Side-chain swaps in a nanobody against a Sulfolobaceae esterase

The target was an esterase from Sulfolobaceae, or possibly one domain of it: MQNLEYVFEDVVRIYDTDAQGIAHYAAYYRFFTNTIEKFFNEKVGIPYPNVNEELWFVMVESHAVYHKPVKLGDRLTVLLSVKLLSKKVIRFDLKILNKGDLTTEGYLIQVAINPKIWKSVEIPKEILDKLSLT

The site comprised the target's N-terminus, several strands bearing both hydrophobic and charged side chains, and a short loop.

The binder was a nanobody (VHH), starting from: QVQLQESGGGLVQAGGSLRLSCAASGNVTDDMLLGWYRQAPGKEREFVAGIIQDVTEYADSVKGRFTISRDNAKNTVYLQMNSLKPEDTAVYYCAAKDVLRYKEYWGQGTQVTVSS

Predicted starting complex, target first:
Amino acid sequence: MQNLEYVFEDVVRIYDTDAQGIAHYAAYYRFFTNTIEKFFNEKVGIPYPNVNEELWFVMVESHAVYHKPVKLGDRLTVLLSVKLLSKKVIRFDLKILNKGDLTTEGYLIQVAINPKIWKSVEIPKEILDKLSLT
Amino acid sequence: QVQLQESGGGLVQAGGSLRLSCAASGNVTDDMLLGWYRQAPGKEREFVAGIIQDVTEYADSVKGRFTISRDNAKNTVYLQMNSLKPEDTAVYYCAAKDVLRYKEYWGQGTQVTVSS
């Protein structure tokens, strides 16, 4: 059972939208990624997605379900949950609320990679401890 | 299970204030969206205000006049309503939404009537 790790406020901006002021599908990945970045940088205290020269998080799968549109100027509440799928693989679950309604939900799956050799690696224990994934 | 009971509704003159309370029992966590909704006769229920952890949101029609807050020790959510208008007349419902588990809990509602 996942717990809520982070709550972030975002706003639909003009560059997120089509000509009618409706957020296009790609904008939701900005909302997802911005939330994960803030979680890492502000709550966890480690860089994301490039943690250091021997550890990068690399996206290998993403998914989104769009229940309701959001519009230019809407204030969004983005909910983040995090879990470990394996010693090498992290899953981020995201849900977007607007005016009390669940509008969008999705997930990002990322693999820990050593970029010097481009091989998957186990996530170091110290990183798991900082993410509260031990 | 979560049970919610609203109180603090009543009759008030325009320009006045009321404070609604929602007492929660059961497993209410700070992972839940706690909120107030309202429904005027012949209209659809609409969002008024919500709080999850420390993040709040308000409907445009009440921004600057209403304030939502939470007292975790008393397991109670409040809606402070200032500068009330006749258009605020409605039944006000407290809700707890466990978005992670797709569960919603609702109170029975409390009537707020704002007279001219």

Numbering ran sequentially along each chain, without an antibody scheme. Every structure was computed and every outcome inferred from those predictions; nothing was measured.

1. D31I and L100F replaced two binder residues resting on target L4. D31 (CDR1) also hydrogen-bonded to its backbone, and L100 (CDR3) touched target K95. The probable effect was a large impairment, and both swaps were dropped. No reliable binding pose emerged, and neither swap could be blamed alone.

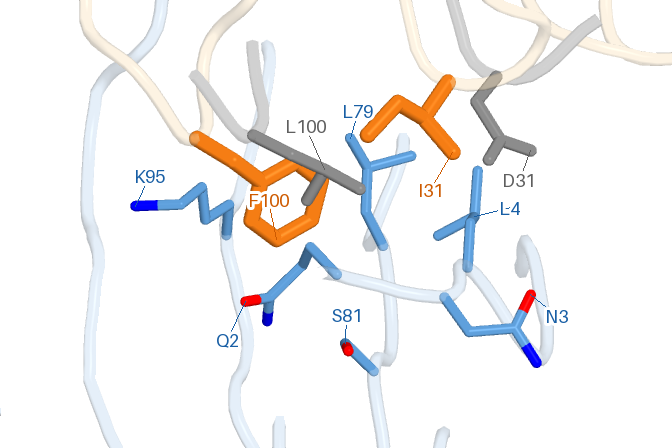
D31I and L100F near target L4 and K95, with old side chains gray, new ones orange and target residues blue. Each close-up shows one of several predicted models, with close polar atoms joined by dashes; only those that persist from model to model count as bonds in the text.

2. Y102L replaced a CDR3 tyrosine that hydrogen-bonded to target K95 and E105 and lay against target L102 and E105. Once it was introduced, the predicted interaction weakened sharply, so tyrosine stayed. The binder could not be placed with confidence, perhaps because leucine lacked the reach and hydroxyl to engage that charged pair.

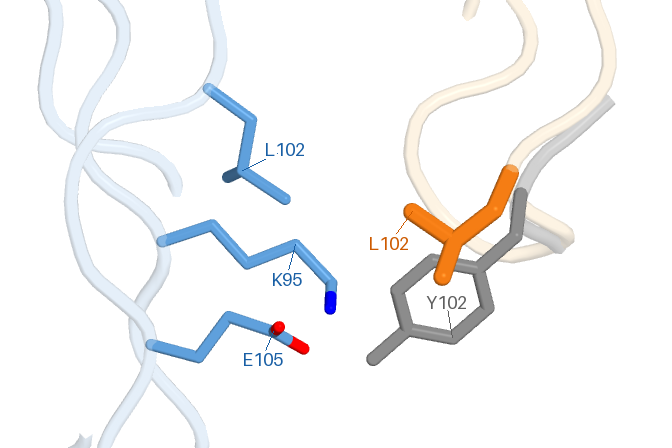
Y102L near target K95, L102 and E105.

3. E57D shortened a CDR2 acid that hydrogen-bonded to the backbone of target K99. Its predicted affinity exceeded that of the running best, and it was carried forward. Aspartate kept the bond and added a salt bridge to the same lysine, suggesting that the shorter chain positioned the charge better.

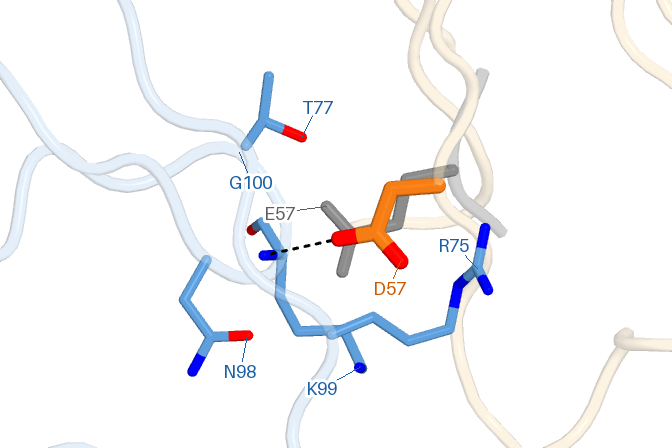
E57D near target R75, K99 and G100.

4. Y58L and Y102M replaced a CDR2 tyrosine grazing target K99 and the CDR3 tyrosine bonded to target K95 and E105. Severe impairment was the probable result, and the pair was discarded. The pose became uncertain. Step 2 cast suspicion on Y102M, though this step did not isolate it.

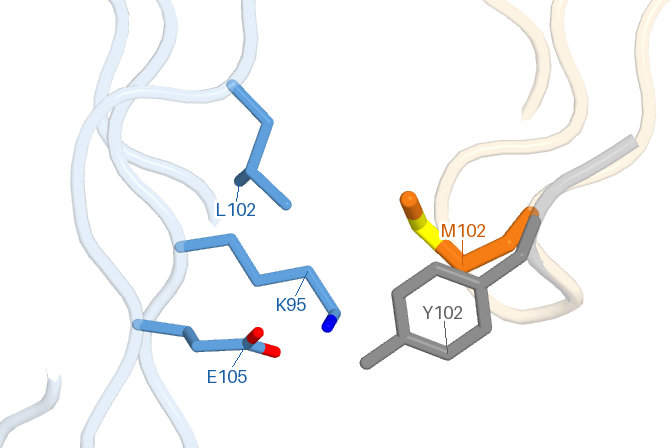
Y102M near target K95, L102 and E105.

5. R101K and Y102N altered CDR3, where the arginine hydrogen-bonded to the backbone of target Q2 and the tyrosine held target K95 and E105. With both introduced, the modelled interaction weakened greatly, and neither was kept. Neither new residue maintained a target contact. Asparagine, though polar, was probably too short to stand in for tyrosine.

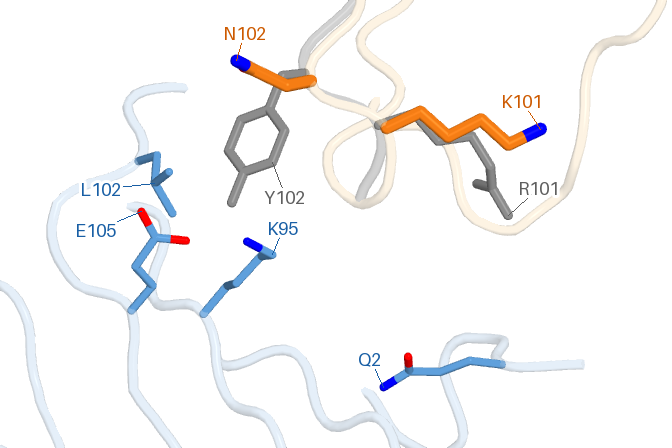
R101K and Y102N near target Q2, K95 and E105.

6. L33H replaced a CDR1 leucine against target L97 and G100, while V99F replaced a CDR3 valine against target L79, K95 and L97. Their predicted affinity surpassed that of the running best, and both were adopted. Histidine only brushed the leucine's partners, while phenylalanine met target L79, L97 and L102. A ring covering this leucine patch plausibly helped, but the credit could not be divided.

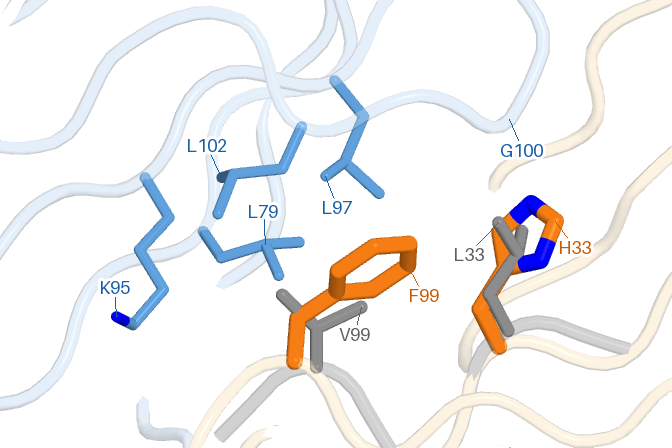
L33H and V99F near target L79, L97, G100 and L102.

7. I52F enlarged a CDR2 residue nestled against target L4, V7 and L79. The probable effect was a large impairment, so isoleucine stayed. The ring kept those partners and added target T77, but binder Q53 and V55 lost touch with target V7. The extra bulk may have displaced its neighbors.

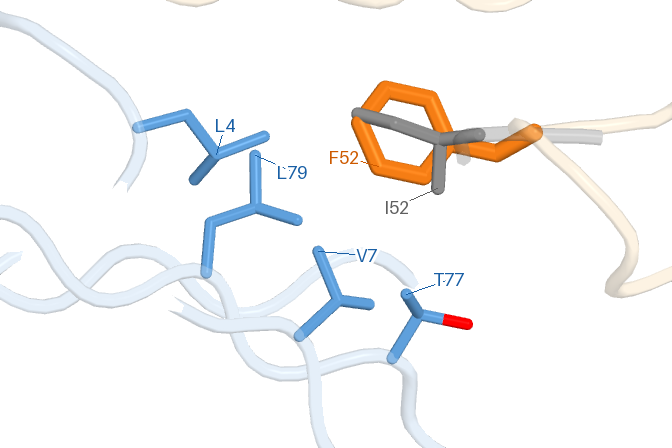
I52F near target L4, V7, T77 and L79.

8. D30R (CDR1) replaced a residue grazing target L4, and T56V (CDR2) one grazing target E9 and R75. Once they were introduced, the predicted interaction strengthened, and both joined the running best. Arginine made no lasting contact and valine only skimmed target E9, which hardly explained the gain. Elsewhere, binder Q53 gained a hydrogen bond to the backbone of target L4, and binder Y102 traded its bond to target K95 for packing, suggesting an indirect effect.

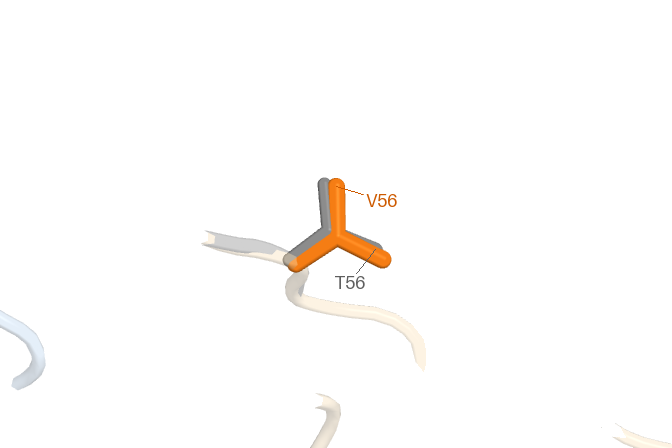
T56V, with no target residue close enough to draw.

9. Y58K replaced the CDR2 tyrosine that lightly touched target K99. Its predicted affinity roughly equaled that of the running best, which stood. Lysine found no steady partner, so this marginal contact apparently mattered little.

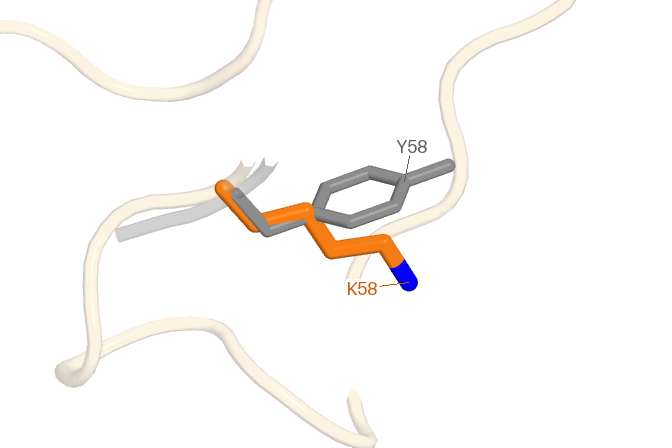
Y58K, with no target residue within drawing range.

10. K97Y and F99W changed CDR3. The lysine hydrogen-bonded to the backbone of target G100 and formed a salt bridge with target D101, while the phenylalanine covered the leucine patch. Impairment was probable, and both were dropped. Tryptophan still covered the patch, but tyrosine held nothing consistently, making the lysine's lost polar contacts the likelier cause.

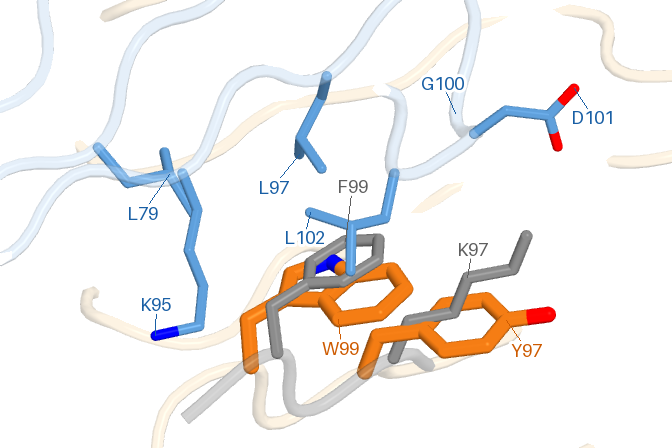
K97Y and F99W near target L79, L97, G100 and D101.

11. D31P and Y102D replaced the aspartate bonded to target L4 and the tyrosine against target K95 and E105. With them in place, the computed interaction weakened sharply, and the pair was rejected. Proline merely grazed target E5, and the new aspartate had no stable contact. Proline may have distorted CDR1, and target E105 may have repelled the acid.

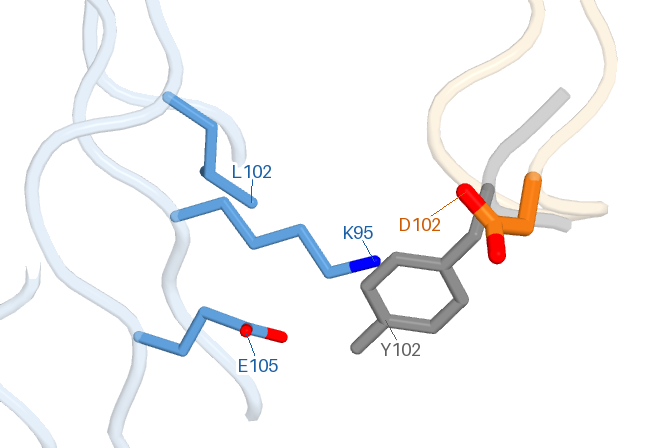
Y102D near target K95, L102 and E105.

12. V56I and R101Y replaced a valine skimming target E9 and an arginine now resting on target M1. Their expected affinity about matched that of the running best, so neither was adopted. Isoleucine remained peripheral, while tyrosine hydrogen-bonded to the backbone of target Q2, perhaps exchanging one modest contact for another.

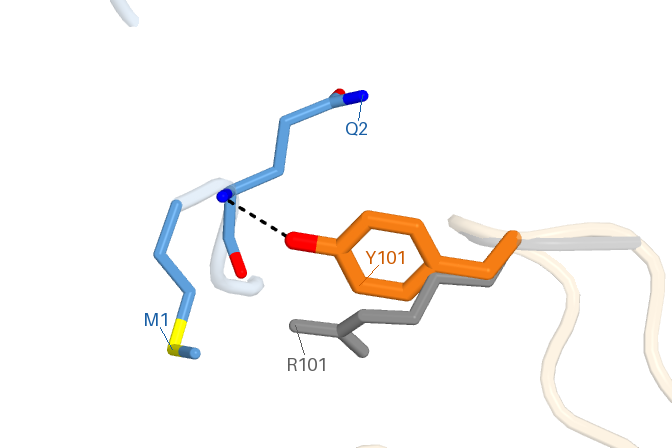
R101Y near target M1 and Q2.

13. F99W alone enlarged the CDR3 ring on target L79, L97 and L102. It was a probable wash, and phenylalanine stayed. Tryptophan left target L79 but touched target D101 and bonded to the backbone of target G100, a bond that binder K97 lost. These changes seemingly canceled, pointing to K97Y as the main liability in step 10.

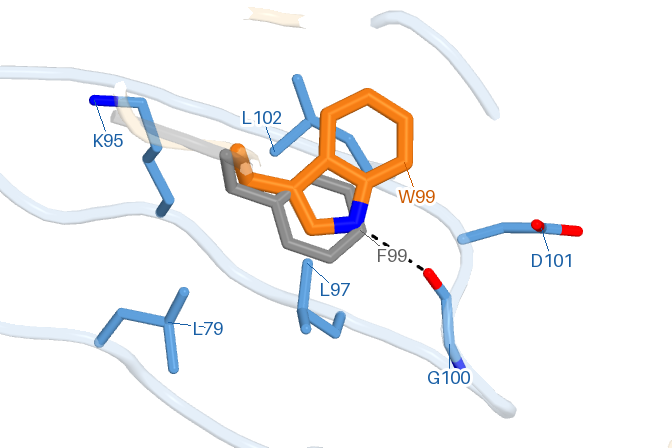
F99W near target L79, L97, G100 and L102.

14. R101A trimmed the CDR3 arginine lying against target M1. Once it was introduced, the predicted interaction persisted essentially unaltered, and the running best stood. Alanine made no sustained contact, suggesting that touching the target's first residue contributed little.

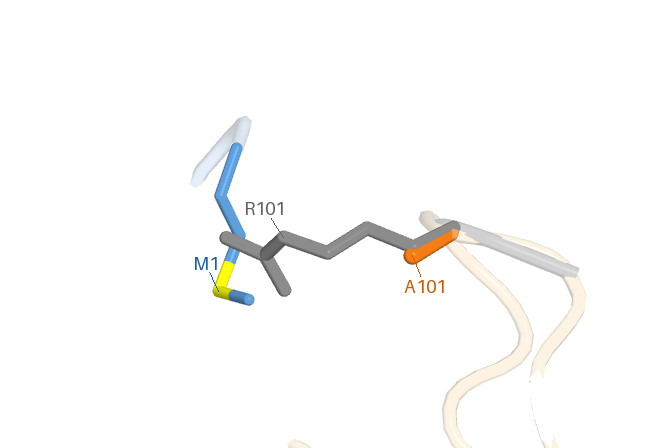
R101A near target M1.

15. D31K reversed the charge of the CDR1 residue that rested on target L4 and bonded to its backbone. Its predicted affinity trailed that of the running best, so aspartate stayed. Lysine still touched that leucine but bonded to target N3 instead, and binder Q53 also lost its bond to target L4. Lysine's inability to accept a hydrogen bond from a backbone amide was a likely reason.

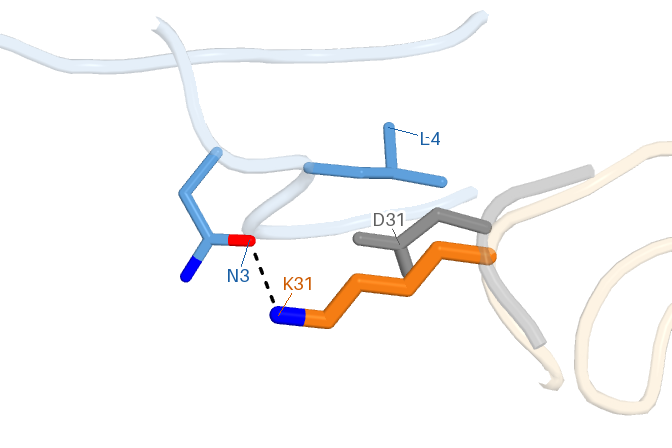
D31K near target N3 and L4.

16. D57L replaced the CDR2 acid, by now bridging target R75 and K99, and L100V shortened the CDR3 leucine against target N3 and L4. The probable result was severe impairment, and both were discarded. The new leucine leaned on target R75 without pairing its charge, while valine only brushed target Q2 and K95. Lost salt bridges, lost packing or both could have been responsible.

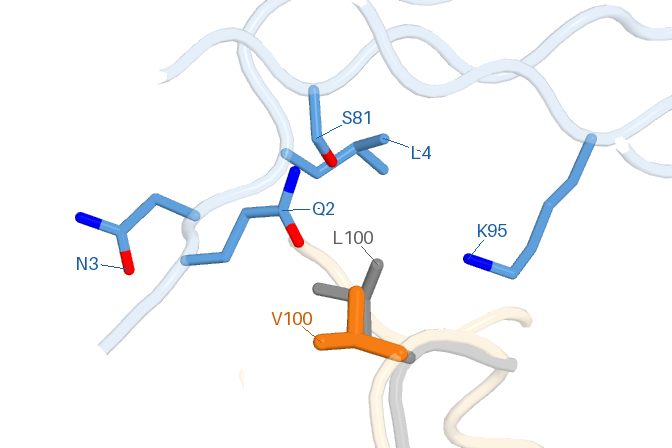
L100V near target Q2, N3, L4 and K95.

17. I52Y and Y58S changed CDR2, replacing the isoleucine against target L4, V7 and L79 and the tyrosine grazing target K99. Once they were introduced, the modelled interaction weakened greatly, and neither was kept. The new tyrosine lay on target L79 and L97, serine made a backbone hydrogen bond with target R75, and binder D31 and Q53 lost their bonds to target L4. Steps 7 and 9 suggested that the ring at position 52 was the likelier cause.

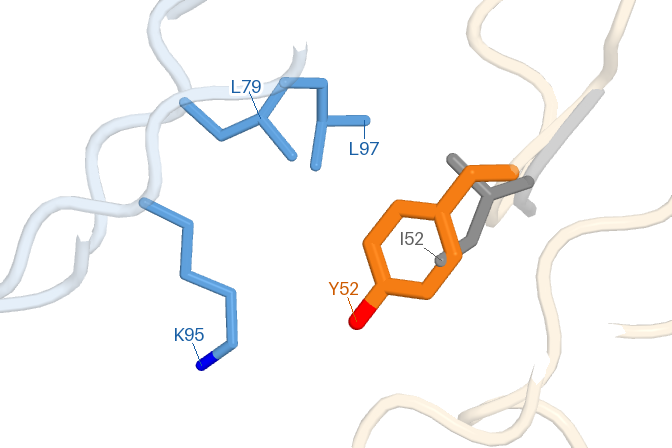
I52Y near target L79, K95 and L97, with the old binder laid onto the new pose.

The overall best came from step 8 and carried D30R, L33H, T56V, E57D and V99F. It had a confidently modelled interface and was predicted to bind far better than the start: QVQLQESGGGLVQAGGSLRLSCAASGNVTRDMHLGWYRQAPGKEREFVAGIIQDVVDYADSVKGRFTISRDNAKNTVYLQMNSLKPEDTAVYYCAAKDFLRYKEYWGQGTQVTVSS

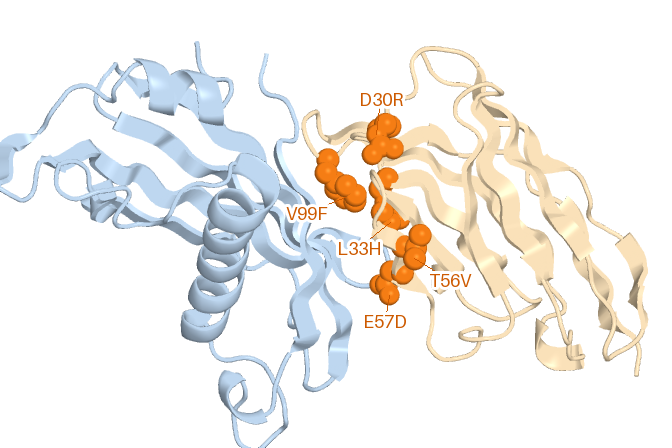
The final complex, with the target pale blue, the binder pale orange and side chains differing from the start as orange spheres.

Against this target, the predictions favored hydrophobic packing supported by well-placed polar groups. The binder's packing came from isoleucine at 52 against target L4, V7 and L79, phenylalanine or tryptophan at 99 on the leucine patch, and leucine at 100, though that position was never tested alone. The preferred polar residues were aspartate at 31 for the backbone of target L4, aspartate at 57 for target R75 and K99, tyrosine at 102 for target K95 and E105, and probably lysine at 97 for target G100 and D101. Binder positions 56, 58 and 101 appeared more tolerant. The predictions disfavored aromatic bulk at 52, lysine at 31, and every tested design lacking tyrosine at 102.